# Side-chain replacements in a nanobody modelled against a LytTR-type domain

The target is an HTH LytTR-type domain-containing protein from Bacillota: MKYYKEVFKKRIAVKVKRQHRYLEINDIMYVESDKHVLNIHLKDSRVIQTTEKLSELEKTINSKRFIRCYQSYLVNMDYIKDAKTDFILSNDIRIPIRVRGRKEIIERYHKYYSAERMNDHL

The binder is a nanobody of 118 residues, which starts as: QVQLVESGGGLVRPGGSLRLSCAASGSLSSMVVVGWYRQAPGKQRELVARIINNWFPGYADSVKGRFTISRDNAKNAVYLQMNSLKPEDTAVYYCNAGYNRRADDGYWGQGTQVTVSS

Folding the sequences together gives this model.
């Protein structure tokens, strides 16, 4: 029995080696852009590589739970356990928060976790 | 694998206080969310209090001002201080901890009974 309303689930298609792979967005911990590839880091430590642009993947995910805290990073806030000058994820990976606009990014994280109800739109 | 063990439940009169403890076999510092849920007979399990790391406590409306969640990193434990207890607080209280905000991916303790009765 769950203490919140039904957790929002969404699967997205991601192009991997000429084929589509379907990913549950709840399993995505963060996405890193490295040169011309995206590294999609999953909660079970698997990494899925795609050649899509980070901005296009962000649009496909279309979830307010994901935050673009740095030009090359898109982070699922569900996995952030702390925020300083960077985000610290549950696996202790540190993701930089850009200096410009840092206050607003940290405020969005705080609002996400201080909300009385868990939902995707904050 | 993480195991959670609750303690501190018991029988108390209305207006009394209890302090629940949840001890973890693994480090709680890796958990995004730690919290307390309760379930009365015939009712759904409901959130009582939760804390994200050490910074963001949240409470059910029914317990605000009476209950306080806290954690002690040195003891790898989280606590629920329950004051001004009422008969409707009677329930089994469960500790929960997870690596993300979603409760259904977390670990659960086996529960501790709290009974508030005259």
């Amino acid at each position: 029995m769950k203490y919140y309303k039904e957790v929002f689930k969404k699967r997205i298609a991601v192009k991997v080696k000429r084929q589509h792979r379907y990913l549950e967005i709840n399993d995505i911990m963060y996405v890193e852009s490295d040169k011309h590839v995206l590294n999609i880091h999953l909660k079970d430590s698997r990494v899925i590589q795609t050649t899509e642009k980070l901005s296009e993947l962000e649009k496909t995910i279309n979830s307010k739970r994901f935050i673009r805290c740095y030009q090359s990073y898109l982070v699922n806030m569900d996995y952030i356990k702390d925020a300083k000058t960077d985000f610290i994820l549950s696996n202790d990976i540190r993701i930089p928060i850009r200096v410009r606009g840092r206050k607003e990014i940290i405020e969005r994280y705080h609002k996400y976790y201080s909300a009385e109800r868990m939902n995707d739109h904050l | 694998q993480v195991q959670l063990v609750e303690s501190g439940g018991g029988l108390v009169r209305p207006g009394g206080s209890l302090r629940l403890s949840c001890a973890a076999s693994g480090s709680l510092s890796s958990m995004v969310v730690v919290g307390w849920y309760r379930q009365a007979p015939g009712k759904q399990r409901e959130l009582v209090a939760r804390i994200i790391n050490n910074w963001f406590p949240g409470y059910a409306d029914s317990v605000k001002g009476r209950f306080t969640i806290s954690r002690d990193n040195a003891k790898n434990a989280v606590y629920l201080q329950m004051n001004s207890l009422k008969p409707e607080d009677t329930a089994v209280y469960y500790c929960n901890a997870g690596y993300n905000r979603r409760a259904d991916d977390g670990y659960w303790g086996q529960g501790t009974q709290v009974t508030v009765s005259s």

The site centres on target residues D78, Y79 and K81 and a helical stretch containing H110, Y112 and Y113, with N26, K43 and R65 along one edge. Numbering is sequential along each chain and follows no antibody scheme. All structures and binding effects here are inferred by computation, not observed. Each trial modifies the template, meaning the best design so far. Replacements come in pairs, so explanations for either one are tentative.

1. N100L and D105N alter CDR3, where N100 rests against the target's D78 and Y79, and D105 forms a salt bridge with its K43. Carrying both, the binder is predicted to attach less firmly. No reliable pose emerges. Leucine removes a polar amide and asparagine removes the charge that pairs with lysine; either loss could matter.

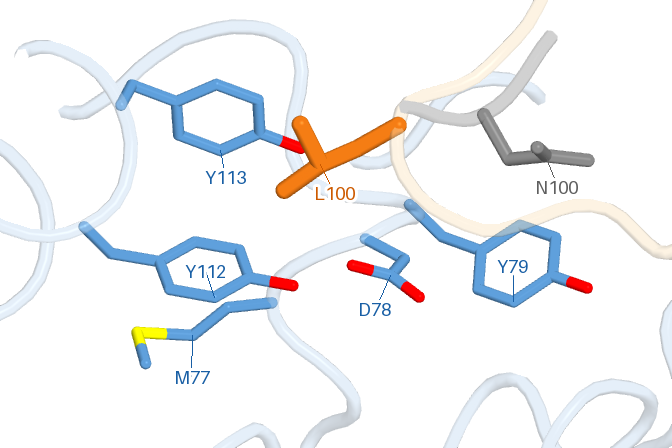
N100L, laid onto the template's pose near target D78 and Y79, with the old side chain gray, the new one orange and target residues blue. In every panel, a dashed line is a polar contact in that particular model; the description keeps to bonds found in a majority of the models.

2. F56W enlarges a CDR2 ring lying against target H110 and Y113. R102K replaces a CDR3 arginine that touches target V7, hydrogen-bonds to Y79 and the N26 backbone, and pairs with D78, despite the nearby positive K43 and R65. The computed verdict is destabilizing for binding. The variant cannot be placed with confidence. Lysine keeps the charge, but probably cannot reach as many partners as arginine's broad guanidinium group.

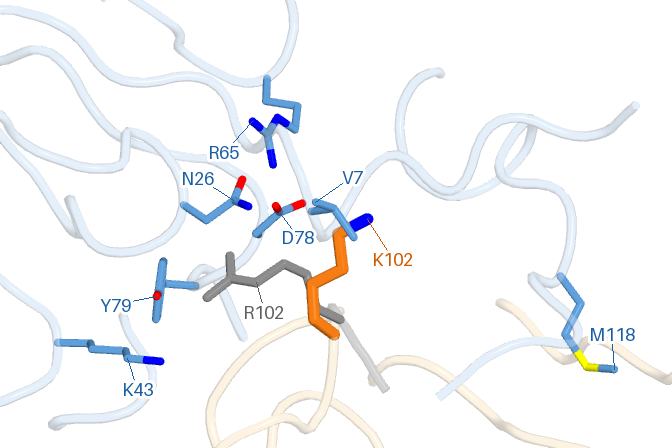
R102K among target N26, K43, R65, D78 and Y79.

3. F56W, at the contact with target H110 and Y113, is now paired with R101P. In CDR3, R101 makes a backbone-to-backbone hydrogen bond with target D78, bonds to the Y112 backbone, and lies against Y113 and M118. In predicted binding, the template has a large advantage. The pose is uncertain, but proline lacks a backbone NH and restricts the loop, which could disrupt the pairing with D78.

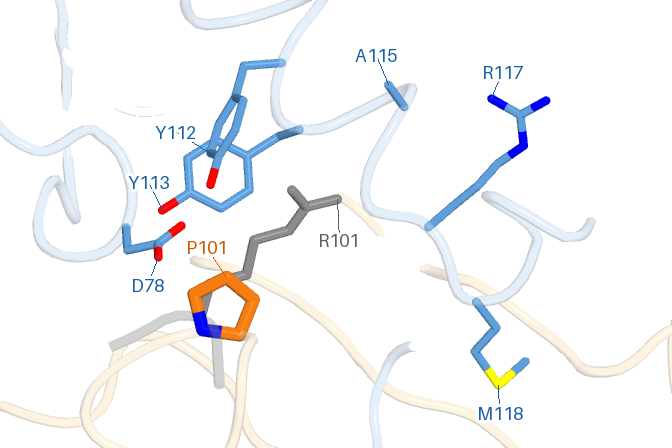
R101P beside target D78, Y112, Y113 and M118.

4. S30I changes a CDR1 residue that grazes target K81 and S90, while F56E replaces the ring against target H110 and Y113. The modelled consequence for complex formation is a large loss. No dependable pose results. Glutamate gives up the aromatic surface and may bring an unfavorable negative charge to this helix.

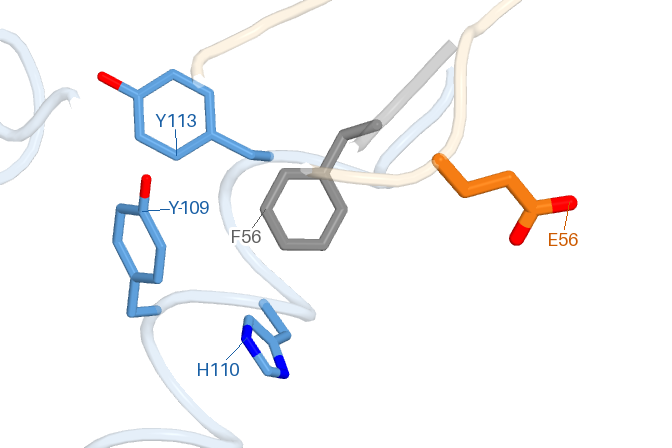
F56E, laid onto the template's pose near target Y109, H110 and Y113.

5. V32I lengthens a CDR1 side chain nestled against target Y79, K81 and Y113, and A103F enlarges a CDR3 residue that only brushes target Y3. In silico, the pair should lower affinity. The binding geometry is unresolved, though added bulk at either position may crowd the interface.

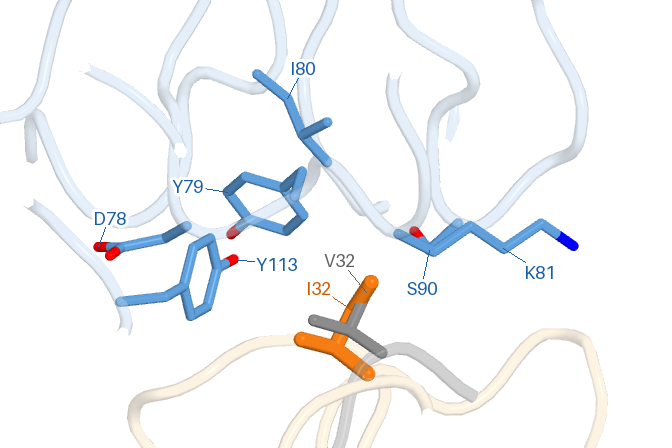
V32I near target Y79, K81 and Y113.

6. N100E acts at the contact with target D78 and Y79, and R102H replaces the arginine linking target N26, D78 and Y79. For this variant, the interface is predicted to bind worse. No trustworthy pose is found. Glutamate could repel D78, while histidine, shorter and mostly neutral, is unlikely to sustain the salt bridge.

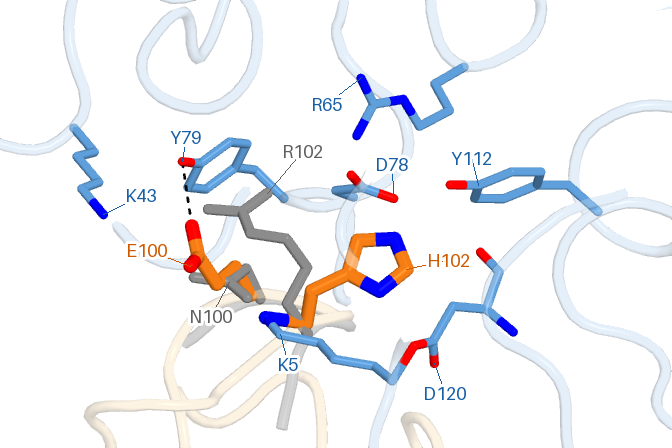
R102H and N100E near target K43, R65, D78 and Y79.

7. M31F changes a CDR1 residue in marginal contact with target K81. R101A shortens the arginine that meets target D78, Y112, Y113 and M118. With these replacements, the binder is expected to attach more firmly, and the variant becomes the template. F31 remains peripheral. A101 gives up Y112 and M118 but keeps the backbone bond with D78, still touches D78 and Y113, and adds a bond from its backbone to target Y4. The binder's D104 gains a salt bridge with target K43, while its V32 loses Y113. Backbone pairing at 101 seems to matter more than a long side chain, although F31 may contribute.

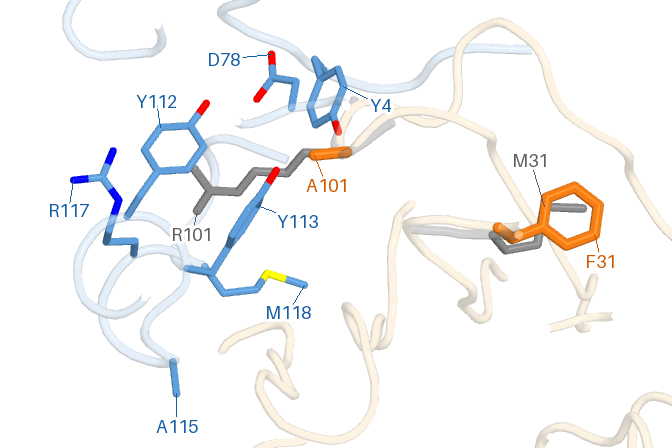
R101A and M31F, with target Y4, D78, Y112 and Y113.

8. S29P alters a CDR1 residue whose backbone hydrogen-bonds to target K81, and R50G removes a CDR2 side chain lightly touching target Y113 and M118. The prediction is strongly destabilizing for binding. The model settles on no clear pose. Proline may distort CDR1, and glycine may loosen the base of CDR2.

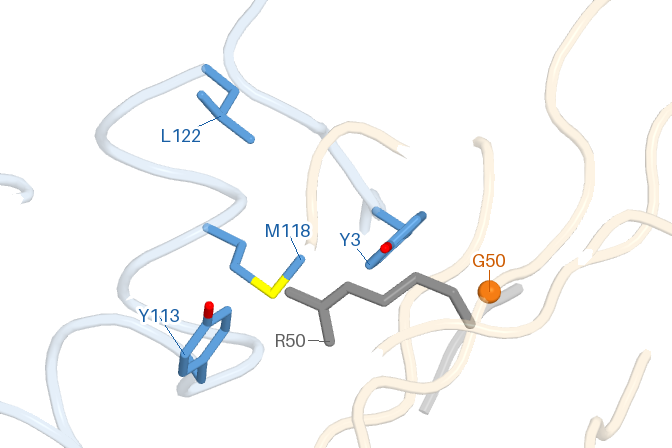
R50G near target Y113 and M118.

9. A101P replaces the alanine whose backbone bonds to target Y4 and D78, and R102K the arginine engaging target V7, N26 and D78. The computed binding comparison favors the template by a wide margin. The variant has no well-defined pose. Proline at 101 has now accompanied a large loss with different partners, consistent with a need for an unconstrained backbone NH there.

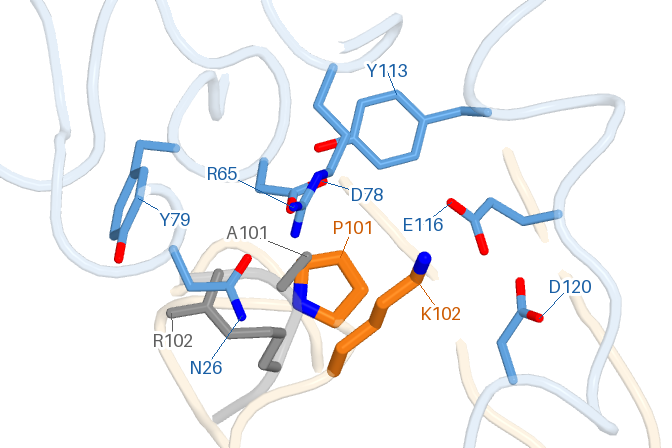
R102K and A101P near target N26, R65, D78 and Y113.

10. Y99F removes the hydroxyl from a CDR3 residue whose backbone bonds to target S90. A103D adds charge at a position with no steady target contact. For complex formation, the predicted result is a large loss. F99 keeps its bond and lies against S90, and D103 forms a salt bridge with target K43. However, the pose shifts. The binder's N100 gains a bond to Y79, and its R102 moves against R65 and D78 but leaves N26, while its N53 loses the bond to the K81 backbone. The new contacts apparently do not repay those displaced.

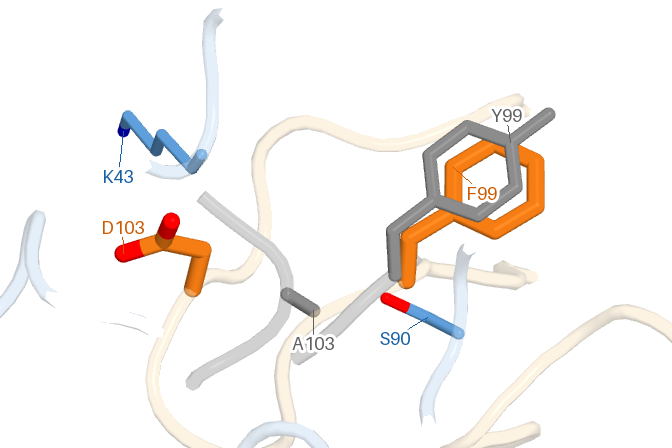
Y99F and A103D with target S90 and K43.

11. I52A and F56R both lie in CDR2, where I52 touches target Y113 and F56 lies against target Y109, H110 and Y113. By calculation, they should raise affinity, and both are carried into the template. A52 still meets Y113, while R56 keeps H110 and forms a salt bridge with target E107. The pose shifts, bringing the binder's V32 and V33 against Y113, and V32 against S90. The binder's S29, Y99 and D104 lose their bonds to K81, S90 and K43, respectively. Pairing with E107 would explain why arginine fares better than tryptophan or glutamate did, though the smaller A52 may also let the binder settle closer.

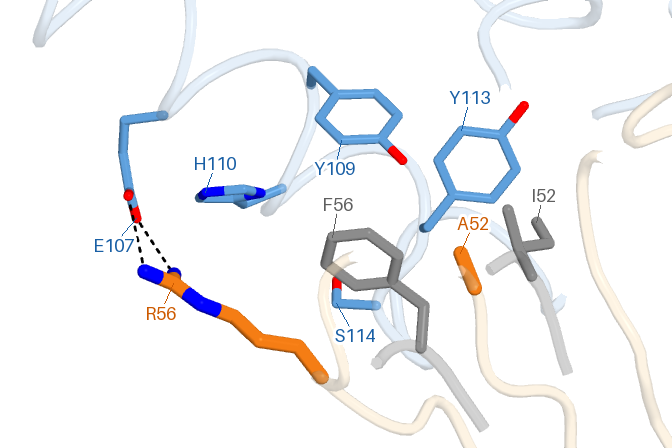
F56R and I52A beside target E107, H110 and Y113.

12. V32A trims a side chain now touching target Y79, I80, K81, S90 and Y113. G58P changes a CDR2 glycine that skims target Y113, S114, A115 and M118. The variant's interface is modelled as binding far worse. Its placement is uncertain. Alanine probably underfills a space where isoleucine may have been too large, and proline could strain CDR2.

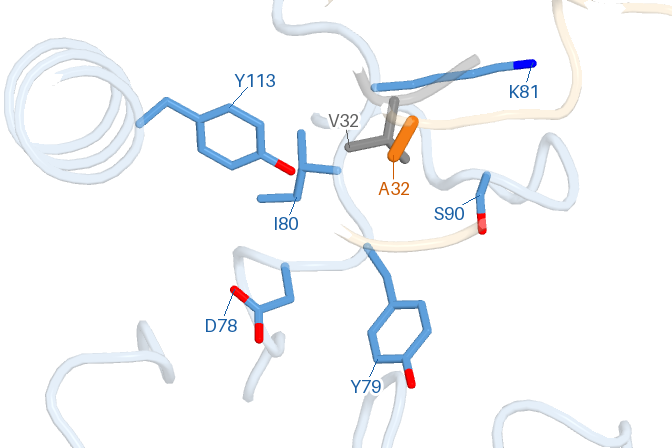
V32A among target Y79, I80, K81, S90 and Y113.

13. G58W adds a large ring at the glycine near target residues 113 to 115. A101G removes the methyl group from the residue lying against target D78 and Y113. Carrying these, the binder is predicted to attach much less firmly. No convincing pose appears. Tryptophan may not fit, and glycine could cost CDR3 both packing and rigidity.

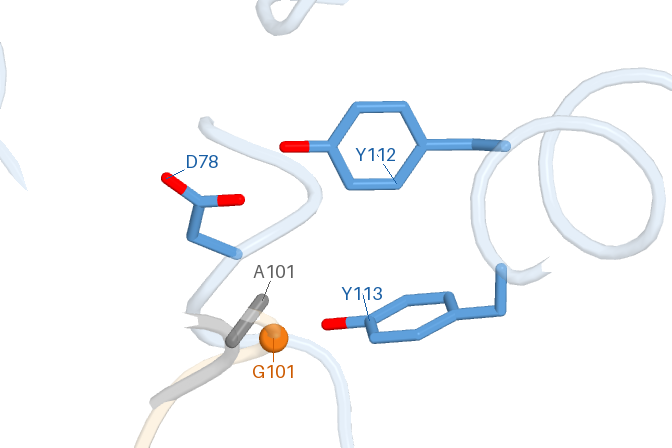
A101G beside target D78, Y112 and Y113.

14. N53Q lengthens a CDR2 residue that bonds to the target's K81 backbone and touches its D82. A103W enlarges a residue whose backbone now bonds to target Y3. The computed effect on binding is strongly destabilizing. The pose is not established. Glutamine may overshoot its partner, and tryptophan may crowd the target's N-terminal segment.

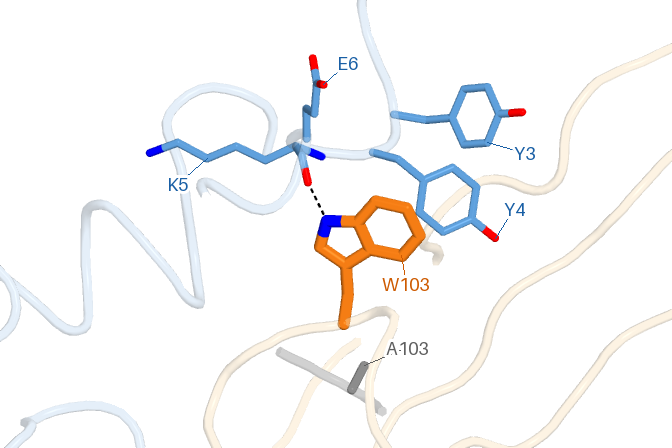
A103W near target Y3, Y4, K5 and E6.

15. Y59F changes a CDR2 residue at the fringe of target A115 and M118, and R102K again replaces the arginine bonded to target N26, D78 and Y79. The advantage in predicted binding lies heavily with the template. F59 stays marginal, but K102 loses all those bonds and lies against the like-charged target R65. In the shifted pose, the binder's R50 loses its hold on target Y112 and Y113, although its D105 regains K43. The lysine is the likelier cause, suggesting that charge alone is insufficient at 102.

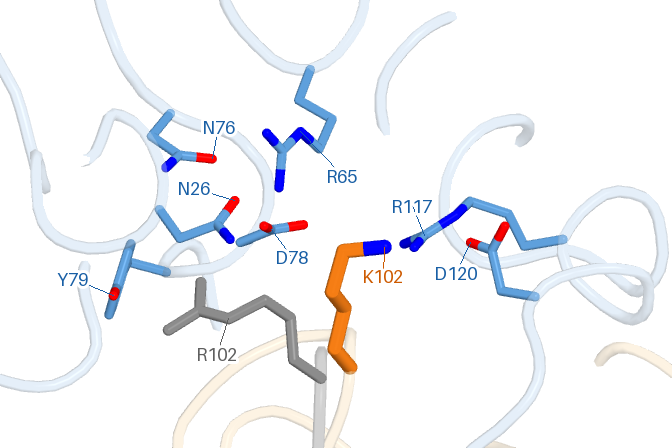
R102K near target N26, R65, D78 and Y79.

16. S30W enlarges a residue in faint contact with target K81, and N100H replaces the asparagine against target Y79. The expected consequence for complex formation is a large loss. With no secure pose, the cause is unclear, though leucine, glutamate and histidine at 100 are all larger than asparagine and all accompany losses.

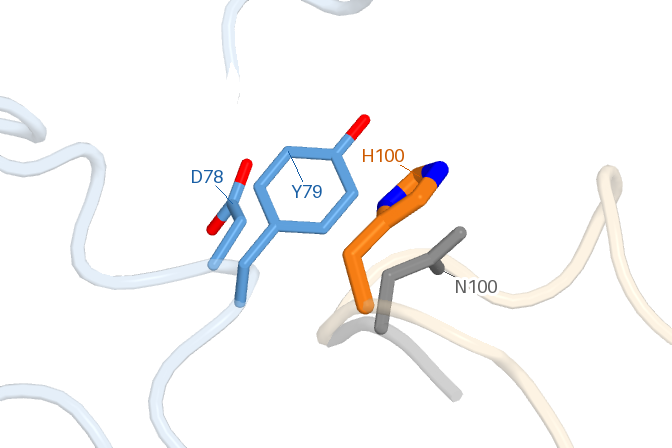
N100H beside target D78 and Y79.

The best design overall comes from trial 11 and carries M31F, I52A, F56R and R101A. It is predicted to bind far better than the starting nanobody, with a moderately confident interface.

Its sequence is: QVQLVESGGGLVRPGGSLRLSCAASGSLSSFVVVGWYRQAPGKQRELVARIANNWRPGYADSVKGRFTISRDNAKNAVYLQMNSLKPEDTAVYYCNAGYNARADDGYWGQGTQVTVSS

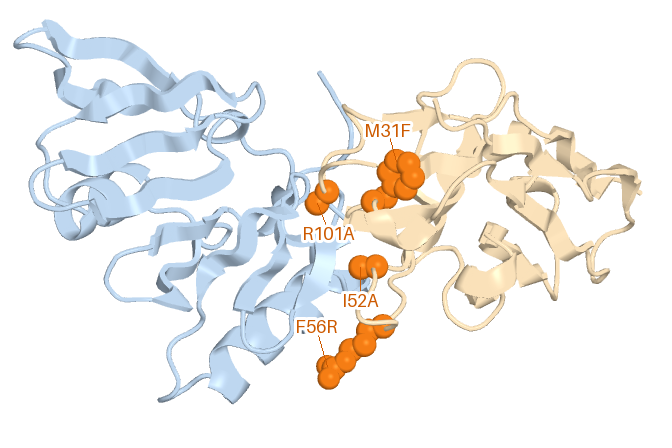
The final complex, with the target pale blue, the binder pale orange and side chains that differ from the start as orange spheres.

Against this target, the predictions favor a binder that grips D78 and Y79 with CDR3. That calls for alanine at 101, whose backbone pairs with D78, and arginine at 102, which links N26, D78 and Y79, flanked by asparagine at 100 and alanine at 103. Target Y113 is best covered by compact hydrophobic residues, the binder's V32, V33 and A52, supported by its R50. Asparagine at 53 suits the target's K81 backbone, and arginine at 56 suits its E107 and H110.

The predictions discourage proline or glycine at 101, lysine or histidine at 102, an acid or tryptophan at 56, resizing V32, replacing G58, and extra bulk at 30, 100 or 103. They also caution against gaining a salt bridge at the edge at the cost of established hydrogen bonds. Since no replacement is tested alone, these preferences are most credible where they recur with different partners.